# Side-chain changes in a nanobody against a DUF3006 protein

The starting design was a nanobody (VHH) set against a DUF3006 domain-containing protein from Tissierellia, with one face on a target helix and CDR3 reaching across to the neighbouring strands. Nothing was measured: all structures and outcomes here are computed predictions.

Target sequence: MRGIIDRFEGNKVLLEVGKEGILIFDKELFPKNVKEGDVVEYIDGSFVVDEKETKERNQYINNLFKSLIDKEK

Starting nanobody: QVQLQESGGGLVQAGGSLRLSCAASGRTSGIVGMGWFRQAPGKEREFVAAVNLALGIEYYADSVKGRFTISRDNAKNTVFLQMNSLKPEDTAVYYCAGFVLLSRRDPRRFSLYWGKGTQVTVSS

Here is the predicted structure of the unmutated complex.
């Protein structure tokens, strides 16, 4: 299972998973320093961060952000 | 459903400093960038500074480089604009802007949200 962390509510992590929408998991299943927007995969009983995909995704979002700044002169 | 609230505007003499704050509330989980724009009377709104919240990359307009610094709270819901060496030309209403993803799965679906603005007046 792969998803993107949407937000945190108390001790819960809300994960956006493909077409399934938001699934809710206990925070204990995740690494300690996870952030909104991290790409994660469920492996061997817990979630791990896909560091490469997370970085690539963040840079793609930054390019969109910069493009919007340029449009709003 | 993101609300942005600016504060810290006012009257200051040329050469002085001000610090603006922008607090985001509501559905803040989708905010991936925040920044500042300004508009003087009779002029078009112009970009001032912005920060990408995931990567920490900062952008500045040429007119403010070296004088203004954008920064943020560790919680990433508040951004600040430190304005030093202020000039009369910096007089404007300063608007906070939030870059908000509407979907994490499709980041091309996004919106720009605006605060109500805070007046900065720099006297000569």
């Amino acid at each position: 299972m792969r998803g993107i962390i949407d937000r945190f509510e108390g001790n819960k992590v809300l994960l956006e998973v493909g077409k399934e929408g938001i699934l809710i998991f206990d925070k204990e299943l995740f690494p300690k320093n996870v952030k909104e927007g991290d790409v994660v995969e469920y492996i061997d009983g817990s979630f791990v961060v896909d560091e490469k995909e997370t970085k690539e995704r963040n840079q793609y979002i930054n390019n969109l952000f910069k493009s919007l700044i340029d449009k709003e002169k | 459903q993101v609300q942005l609230q600016e504060s810290g505007g006012g009257l200051v003499q040329a050469g002085g400093s001000l610090r603006l704050s922008c607090a985001a509330s509501g559905r803040t989980s989708g905010i991936v960038g925040m920044g500042w724009f300004r508009q003087a009377p009779g002029k078009e709104r112009e970009f001032v500074a912005a920060v990408n919240l995931a990567l920490g990359i900062e952008y500045y307009a040429d007119s403010v480089k070296g004088r203004f610094t954008i920064s943020r709270d560790n919680a990433k819901n508040t951004v600040f604009l430190q304005m030093n060496s202020l000039k009369p030309e910096d007089t404007a209403v300063y608007y906070c802007a939030g870059f908000v993803l509407l979907s994490r799965r499709d980041p091309r679906r996004f919106s720009l949200y605006w605060g109500k603005g805070t007046q900065v007046t720099v006297s000569s």

Numbering runs sequentially along each chain, not by an antibody scheme. The target helix offered Ile61, Phe65, Leu68 and Ile69 to the binder's Val32, Phe47, Ala50, Phe99 and Phe110, while its Asn62 hydrogen-bonded to Asn52 and Tyr59 of CDR2. From CDR3, Arg104 formed salt bridges with target Asp6 and Glu36. Each variant was built on and compared with the best design so far, called the template. Changes always refer to binder residues.

1. Relative to the template, Asn52Ser left the predicted association about the same. The smaller CDR2 side chain still hydrogen-bonded to target Asn62 and lay against Phe65, giving up only its packing on Asn62. A hydroxyl could apparently stand in for the amide. The template stayed as it was.

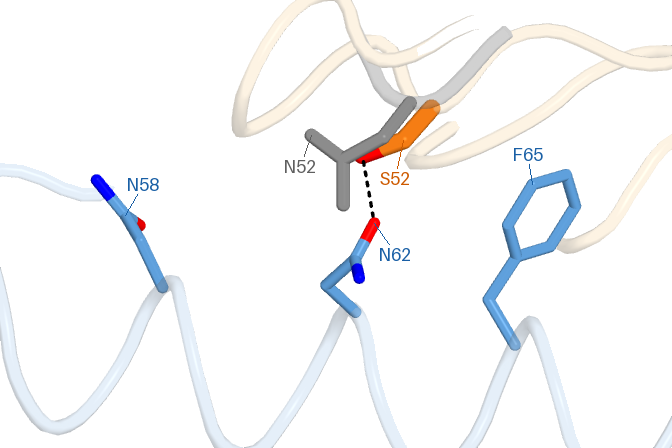
Asn52Ser beside target Asn58, Asn62 and Phe65, with the old side chain in gray, the new one in orange and target residues in blue. Here and below, any dashes link polar atoms that lie close in one sampled model; the text counts only contacts that most of the models share.

2. With Val32Lys in place, the binder was predicted to fall far short of the template. Val32, in CDR1, had rested on target Ile61; with lysine, the model could not place the binder reliably. A long, charged side chain probably suits this hydrophobic spot badly. The change was dropped.

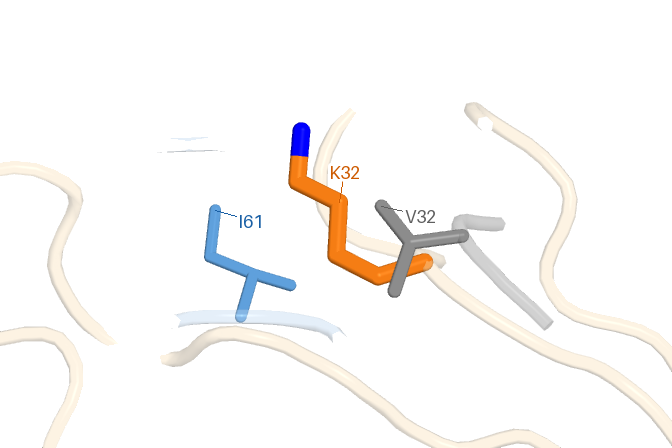
Val32Lys with target Ile61.

3. Gly33Asp/Ile57Asp looked like a downgrade in the model. Asp33 in CDR1 pressed on target Phe65, which glycine had only grazed, while position 57 in CDR2 remained at the edge of Asn62. The binder's Ala50 lost Ile69 and its Asn52 lost Phe65, although Leu101 gained Ile61. A carboxylate against an aromatic face is a plausible cost, but either aspartate could have been responsible. Neither was kept.

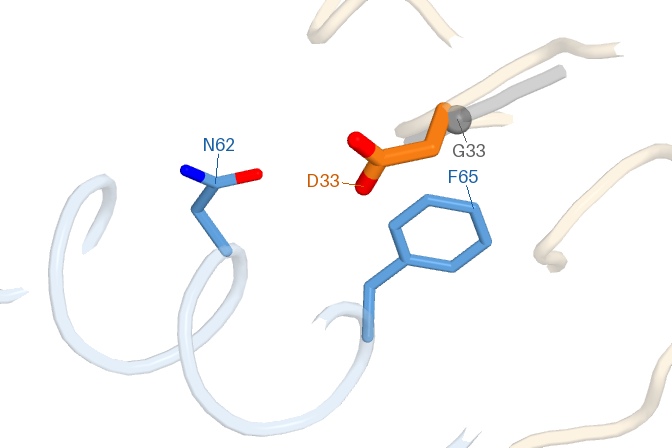
Gly33Asp with target Asn62 and Phe65.

4. Under Gly33Ala/Ser103Thr, the predicted affinity rose, and this variant became the template. Ala33 put a methyl group on target Phe65, while position 103 in CDR3 only brushed Glu16 before and after. The binder's Pro107 gained Leu64; Ala50 and Asn52 lost the same contacts as in the preceding variant, and Arg105 lost a hydrogen bond to the Gly18 backbone. Filling a small gap without burying a charge is the likelier explanation, though the threonine may have contributed.

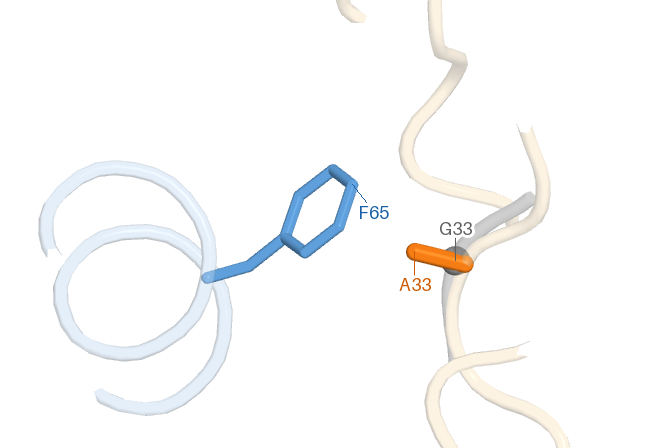
Gly33Ala with target Phe65.

5. The prediction for Arg27Thr/Arg104Pro suggested far poorer binding, and the template was retained. Position 27 in CDR1 had no stable contact either way. Pro104 still touched target Ile4 and Glu16 and kept the backbone hydrogen bond to Arg57, but lost Asp6, Glu36 and the backbone hydrogen bond to Glu16. Proline has no amide hydrogen to donate and little reach, which makes it the likelier culprit.

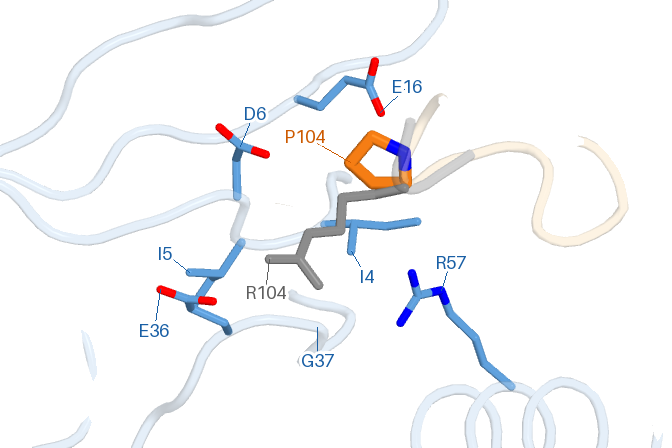
Arg104Pro among target Ile4, Asp6, Glu16, Glu36 and Arg57.

6. Carrying Tyr59Arg/Leu101Phe, the nanobody was predicted to be a much weaker binder, and the pair was discarded. Tyr59 had hydrogen-bonded to target Asn62 and covered Phe65, Lys66 and Ile69, whereas Leu101 in CDR3 had hardly reached Ile61. The variant had no dependable docked position to inspect. Trading a ring for a positive charge beside Lys66 may have hurt, but the two changes cannot be separated.

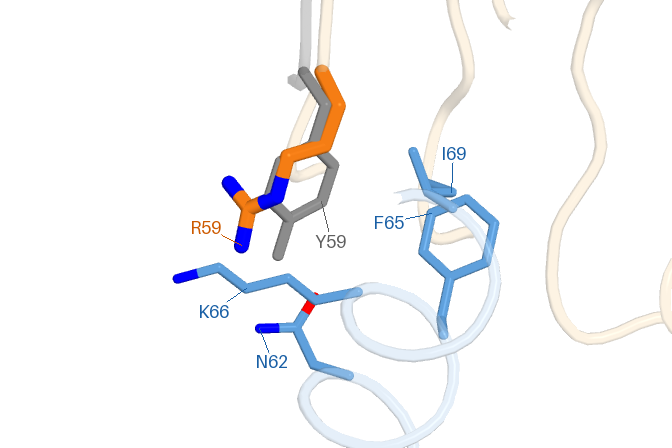
Tyr59Arg with target Asn62, Phe65, Lys66 and Ile69.

7. Relative to the template, Ala33Gly/Phe99Leu weakened the modelled association. Returning to glycine nearly removed the contact between position 33 and target Phe65, and Leu99 in CDR3 kept Phe65 and Leu68 but lost Leu64. Both changes took nonpolar bulk off the helix, and gains elsewhere, including a hydrogen bond from binder Ser29 to Asp6, apparently did not compensate. Ala33 and Phe99 stayed.

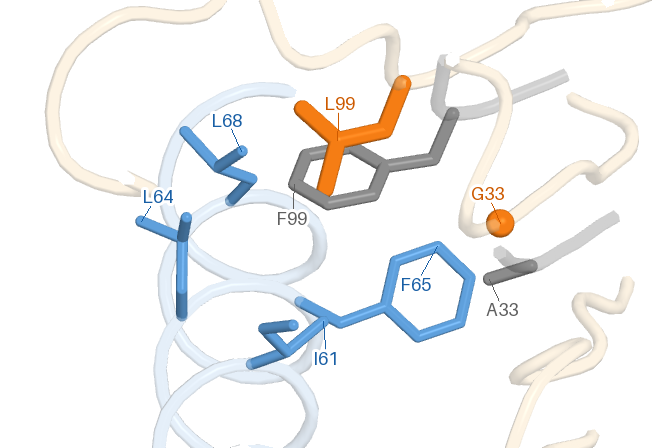
Ala33Gly/Phe99Leu against target Ile61, Leu64, Phe65 and Leu68.

8. With Ser29His/Asn52Thr in place, the binder was predicted to outbind the template, and replaced it. His29 in CDR1 lay on target Arg7, as serine had. Thr52 kept the hydrogen bond and packing with Asn62 and added Phe65, plausibly because threonine offers a methyl alongside its hydroxyl. The binder's Gly30 backbone also gained a hydrogen bond to Glu36, and Arg108 reached Leu64, while Leu112 lost Leu68. Either change could have supplied the benefit.

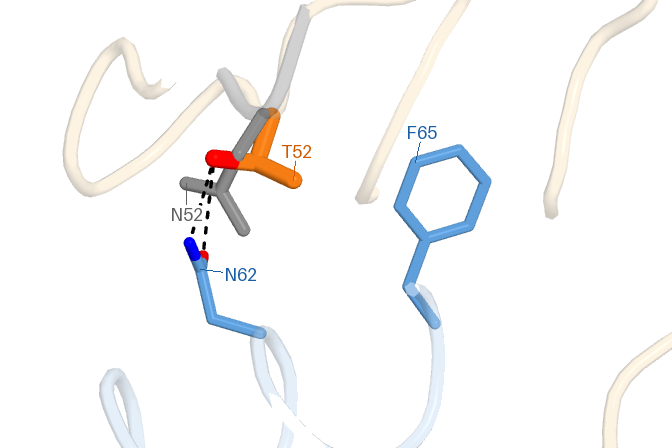
Asn52Thr with target Asn62 and Phe65.

9. Phe99Leu on its own came out of the calculation as a downgrade and was set aside. Leucine touched target Phe65 and Leu68 just as phenylalanine had, and the only contact lost was the hydrogen bond from binder Gly30 to Glu36. The local contacts do not explain the result; the broader ring may simply fill the space better.

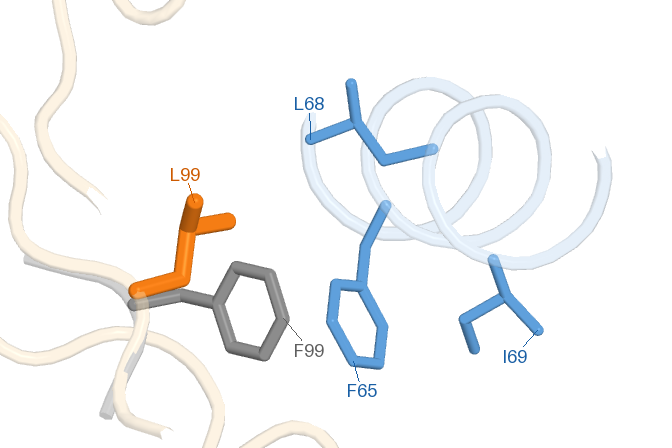
Phe99Leu with target Phe65, Leu68 and Ile69.

10. Under Tyr59Phe/Leu101Phe, the computed affinity fell. Phe59 stayed on target Phe65 and Lys66 but lost Ile69, and Phe101 settled on Ile61 while the binder's Val32 lost that contact. The new CDR3 ring may have crowded out the valine. The missing hydroxyl at 59 could also matter, although Tyr59 showed no hydrogen bond to Asn62 in this template. Neither change went forward.

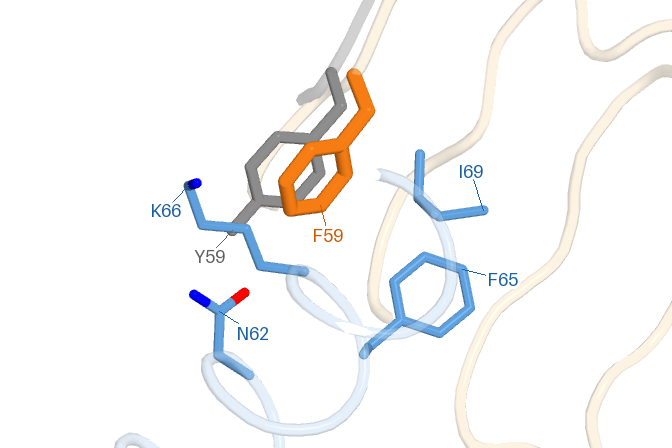
Tyr59Phe with target Asn62, Phe65, Lys66 and Ile69.

11. Modelling Phe99Tyr/Arg108Lys suggested essentially unchanged binding, so the template stood. Tyr99 kept target Phe65 and Leu68, and Lys108 in CDR3 leaned on Leu64 as arginine had. Both changes preserved the character of the side chain, and the result fits a preference for a ring at 99, with or without a hydroxyl.

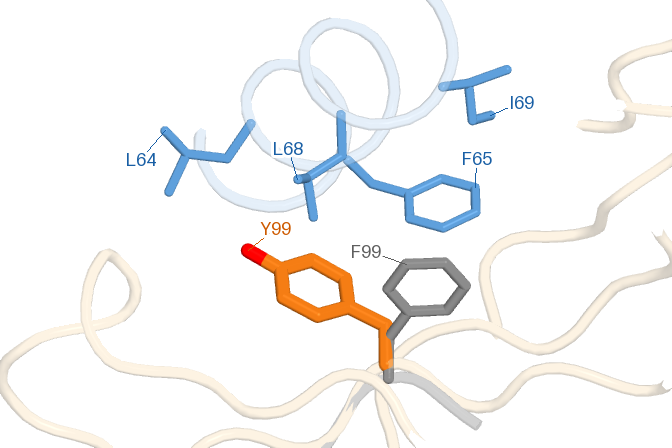
Phe99Tyr with target Leu64, Phe65, Leu68 and Ile69.

12. Carrying Arg105His, the nanobody was predicted to bind about as well as the template, which was kept. The backbone at this CDR3 position still hydrogen-bonded to target Glu16. Histidine added a side-chain hydrogen bond to Glu16 and touched Gly18, while binder Thr52 lost its packing on Asn62. In this template arginine had held on only through its backbone, so there was probably little to lose.

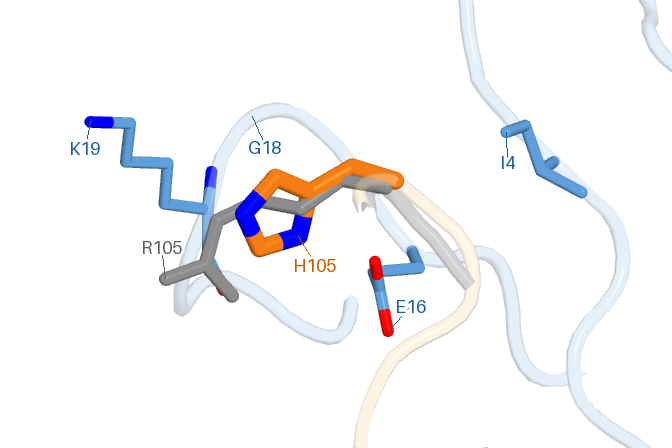
Arg105His with target Ile4, Glu16, Gly18 and Lys19.

13. Relative to the template, Pro107Met weakened the predicted association and was not adopted. Methionine kept target Tyr60 and Ile61 and extended to Arg57, but the neighbouring binder Arg108 lost Leu64. Proline may help hold CDR3 in shape, a role that a flexible side chain cannot fill even when it reaches further.

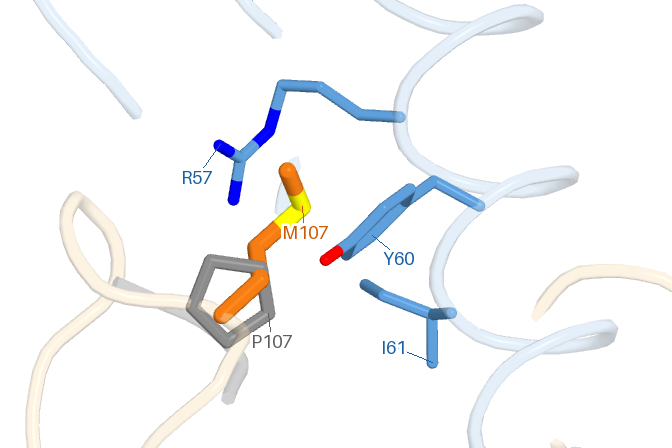
Pro107Met with target Arg57, Tyr60 and Ile61.

14. With Arg104Tyr in place, the binder outperformed the template in the prediction and took its place. The salt bridges to target Asp6 and Glu36 disappeared, but the ring lay against Ile4, Asp6, Glu36 and Gly37, the tyrosine hydrogen-bonded to Glu36, and the backbone bonds to Glu16 and Arg57 survived. Next door, binder Arg105 gained Lys19 and hydrogen bonds to the backbone of Val17 and Gly18, though Arg108 lost Leu64. Despite its acidic rim, this site seems to reward a flat ring with a polar tip more than a charge.

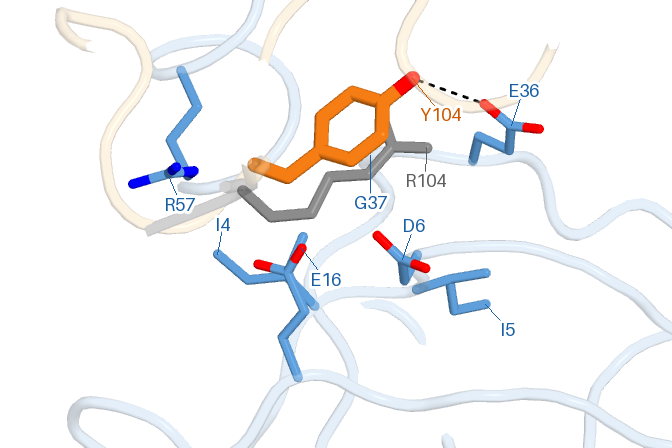
Arg104Tyr among target Ile4, Asp6, Glu16, Glu36, Gly37 and Arg57.

15. Val32Ile/Tyr104Trp was a step down in the model, and the template stayed. Ile32 touched target Ile61 as valine had. Trp104 kept its backbone bonds and also reached Ile61, but lost Asp6 and the hydrogen bond to Glu36, while binder Arg105 loosened its hold on Glu16, Val17 and Glu20. The indole may be too bulky and lacks tyrosine's hydroxyl, although the isoleucine cannot be cleared.

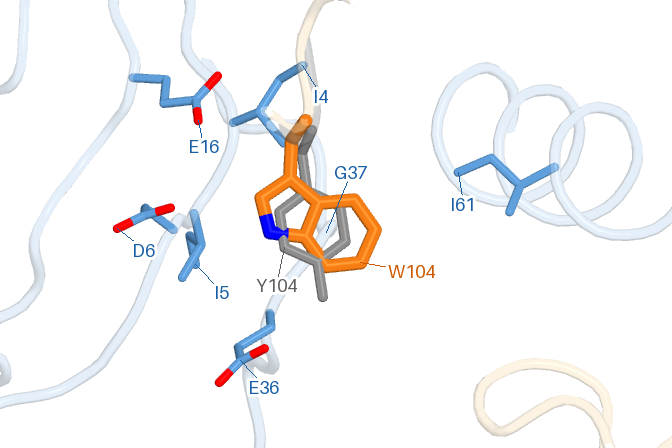
Tyr104Trp among target Ile4, Asp6, Glu16, Glu36, Gly37 and Ile61.

16. Under Tyr59Trp, the expected affinity dropped, and tyrosine was retained. Tryptophan still covered target Phe65, Lys66 and Ile69, but only leaned on Asn62, to which tyrosine had hydrogen-bonded in this template. Within CDR2, Thr52 lost Phe65 and Leu55 lost Asn62. The larger ring probably disturbed its neighbours as well as forfeiting the polar contact.

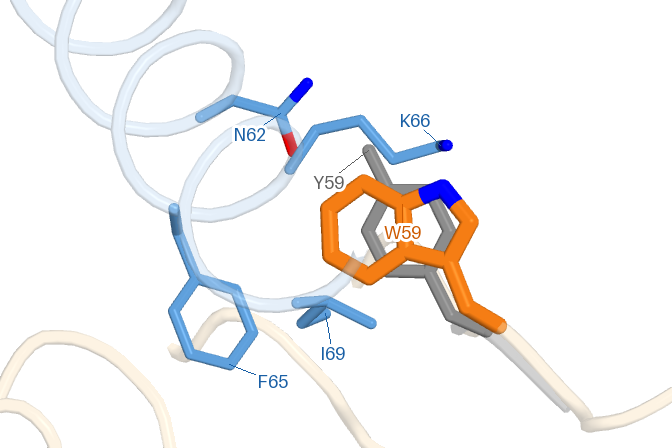
Tyr59Trp with target Asn62, Phe65, Lys66 and Ile69.

17. The calculation for Arg105Lys pointed to poorer binding, and arginine stayed. Alongside Tyr104, Arg105 had formed a salt bridge with target Glu16 and hydrogen bonds to the backbone of Val17, Gly18 and Gly21. Lysine kept the backbone bond to Glu16 and bonded to the backbone of Gly18 and Lys19, but lost the rest. The branched guanidinium probably spans this loop better than an amine can. Histidine had been tolerated on an earlier template, where that network had not formed.

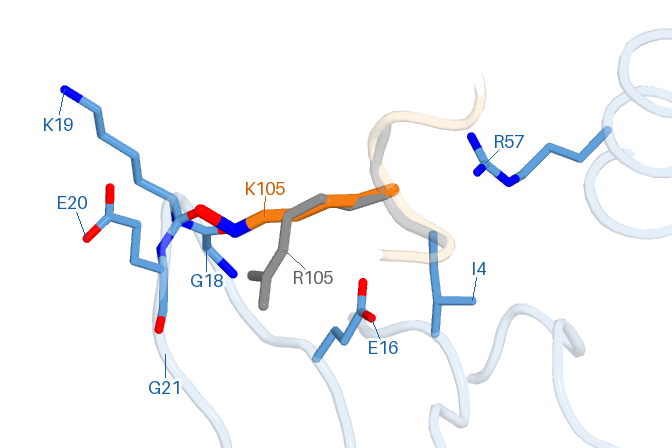
Arg105Lys with target Glu16, Gly18, Lys19, Glu20 and Gly21.

The best design overall was variant 14, carrying Ser29His/Gly33Ala/Asn52Thr/Ser103Thr/Arg104Tyr. It was predicted to bind far better than the starting design, with a confidently modelled interface.

Final nanobody: QVQLQESGGGLVQAGGSLRLSCAASGRTHGIVAMGWFRQAPGKEREFVAAVTLALGIEYYADSVKGRFTISRDNAKNTVFLQMNSLKPEDTAVYYCAGFVLLTYRDPRRFSLYWGKGTQVTVSS

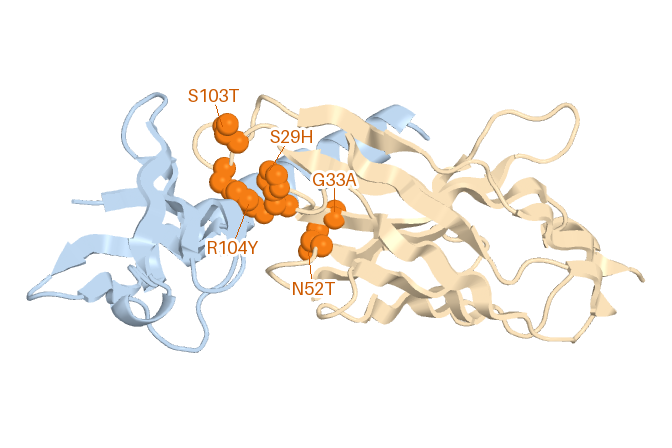
The whole final complex, with the target in pale blue, the binder in pale orange and the side chains that differ from the start as orange spheres.

For this target, the predictions favor a close-fitting nonpolar cover over Ile61, Leu64, Phe65, Leu68 and Ile69 of the helix. On the binder, that meant valine at 32, an aromatic ring at 99 and proline at 107, with Phe47, Phe110 and Leu112 alongside. Target Asn62 was best met by Tyr59 and a small hydrogen-bonding residue at 52. Ala33 and Thr52 fit this picture, though each arrived with a second change.

At the target's strands, the predictions favor tyrosine at binder position 104, with its backbone free to bond to Glu16 and Arg57, and arginine at 105 to engage Glu16 and the loop that follows. They argue against lysine at 32 or 105, leucine at 99, methionine at 107 and tryptophan at 59. On the weaker evidence of paired changes, they also discourage other new charges facing the helix, phenylalanine at 101, and proline or tryptophan at 104.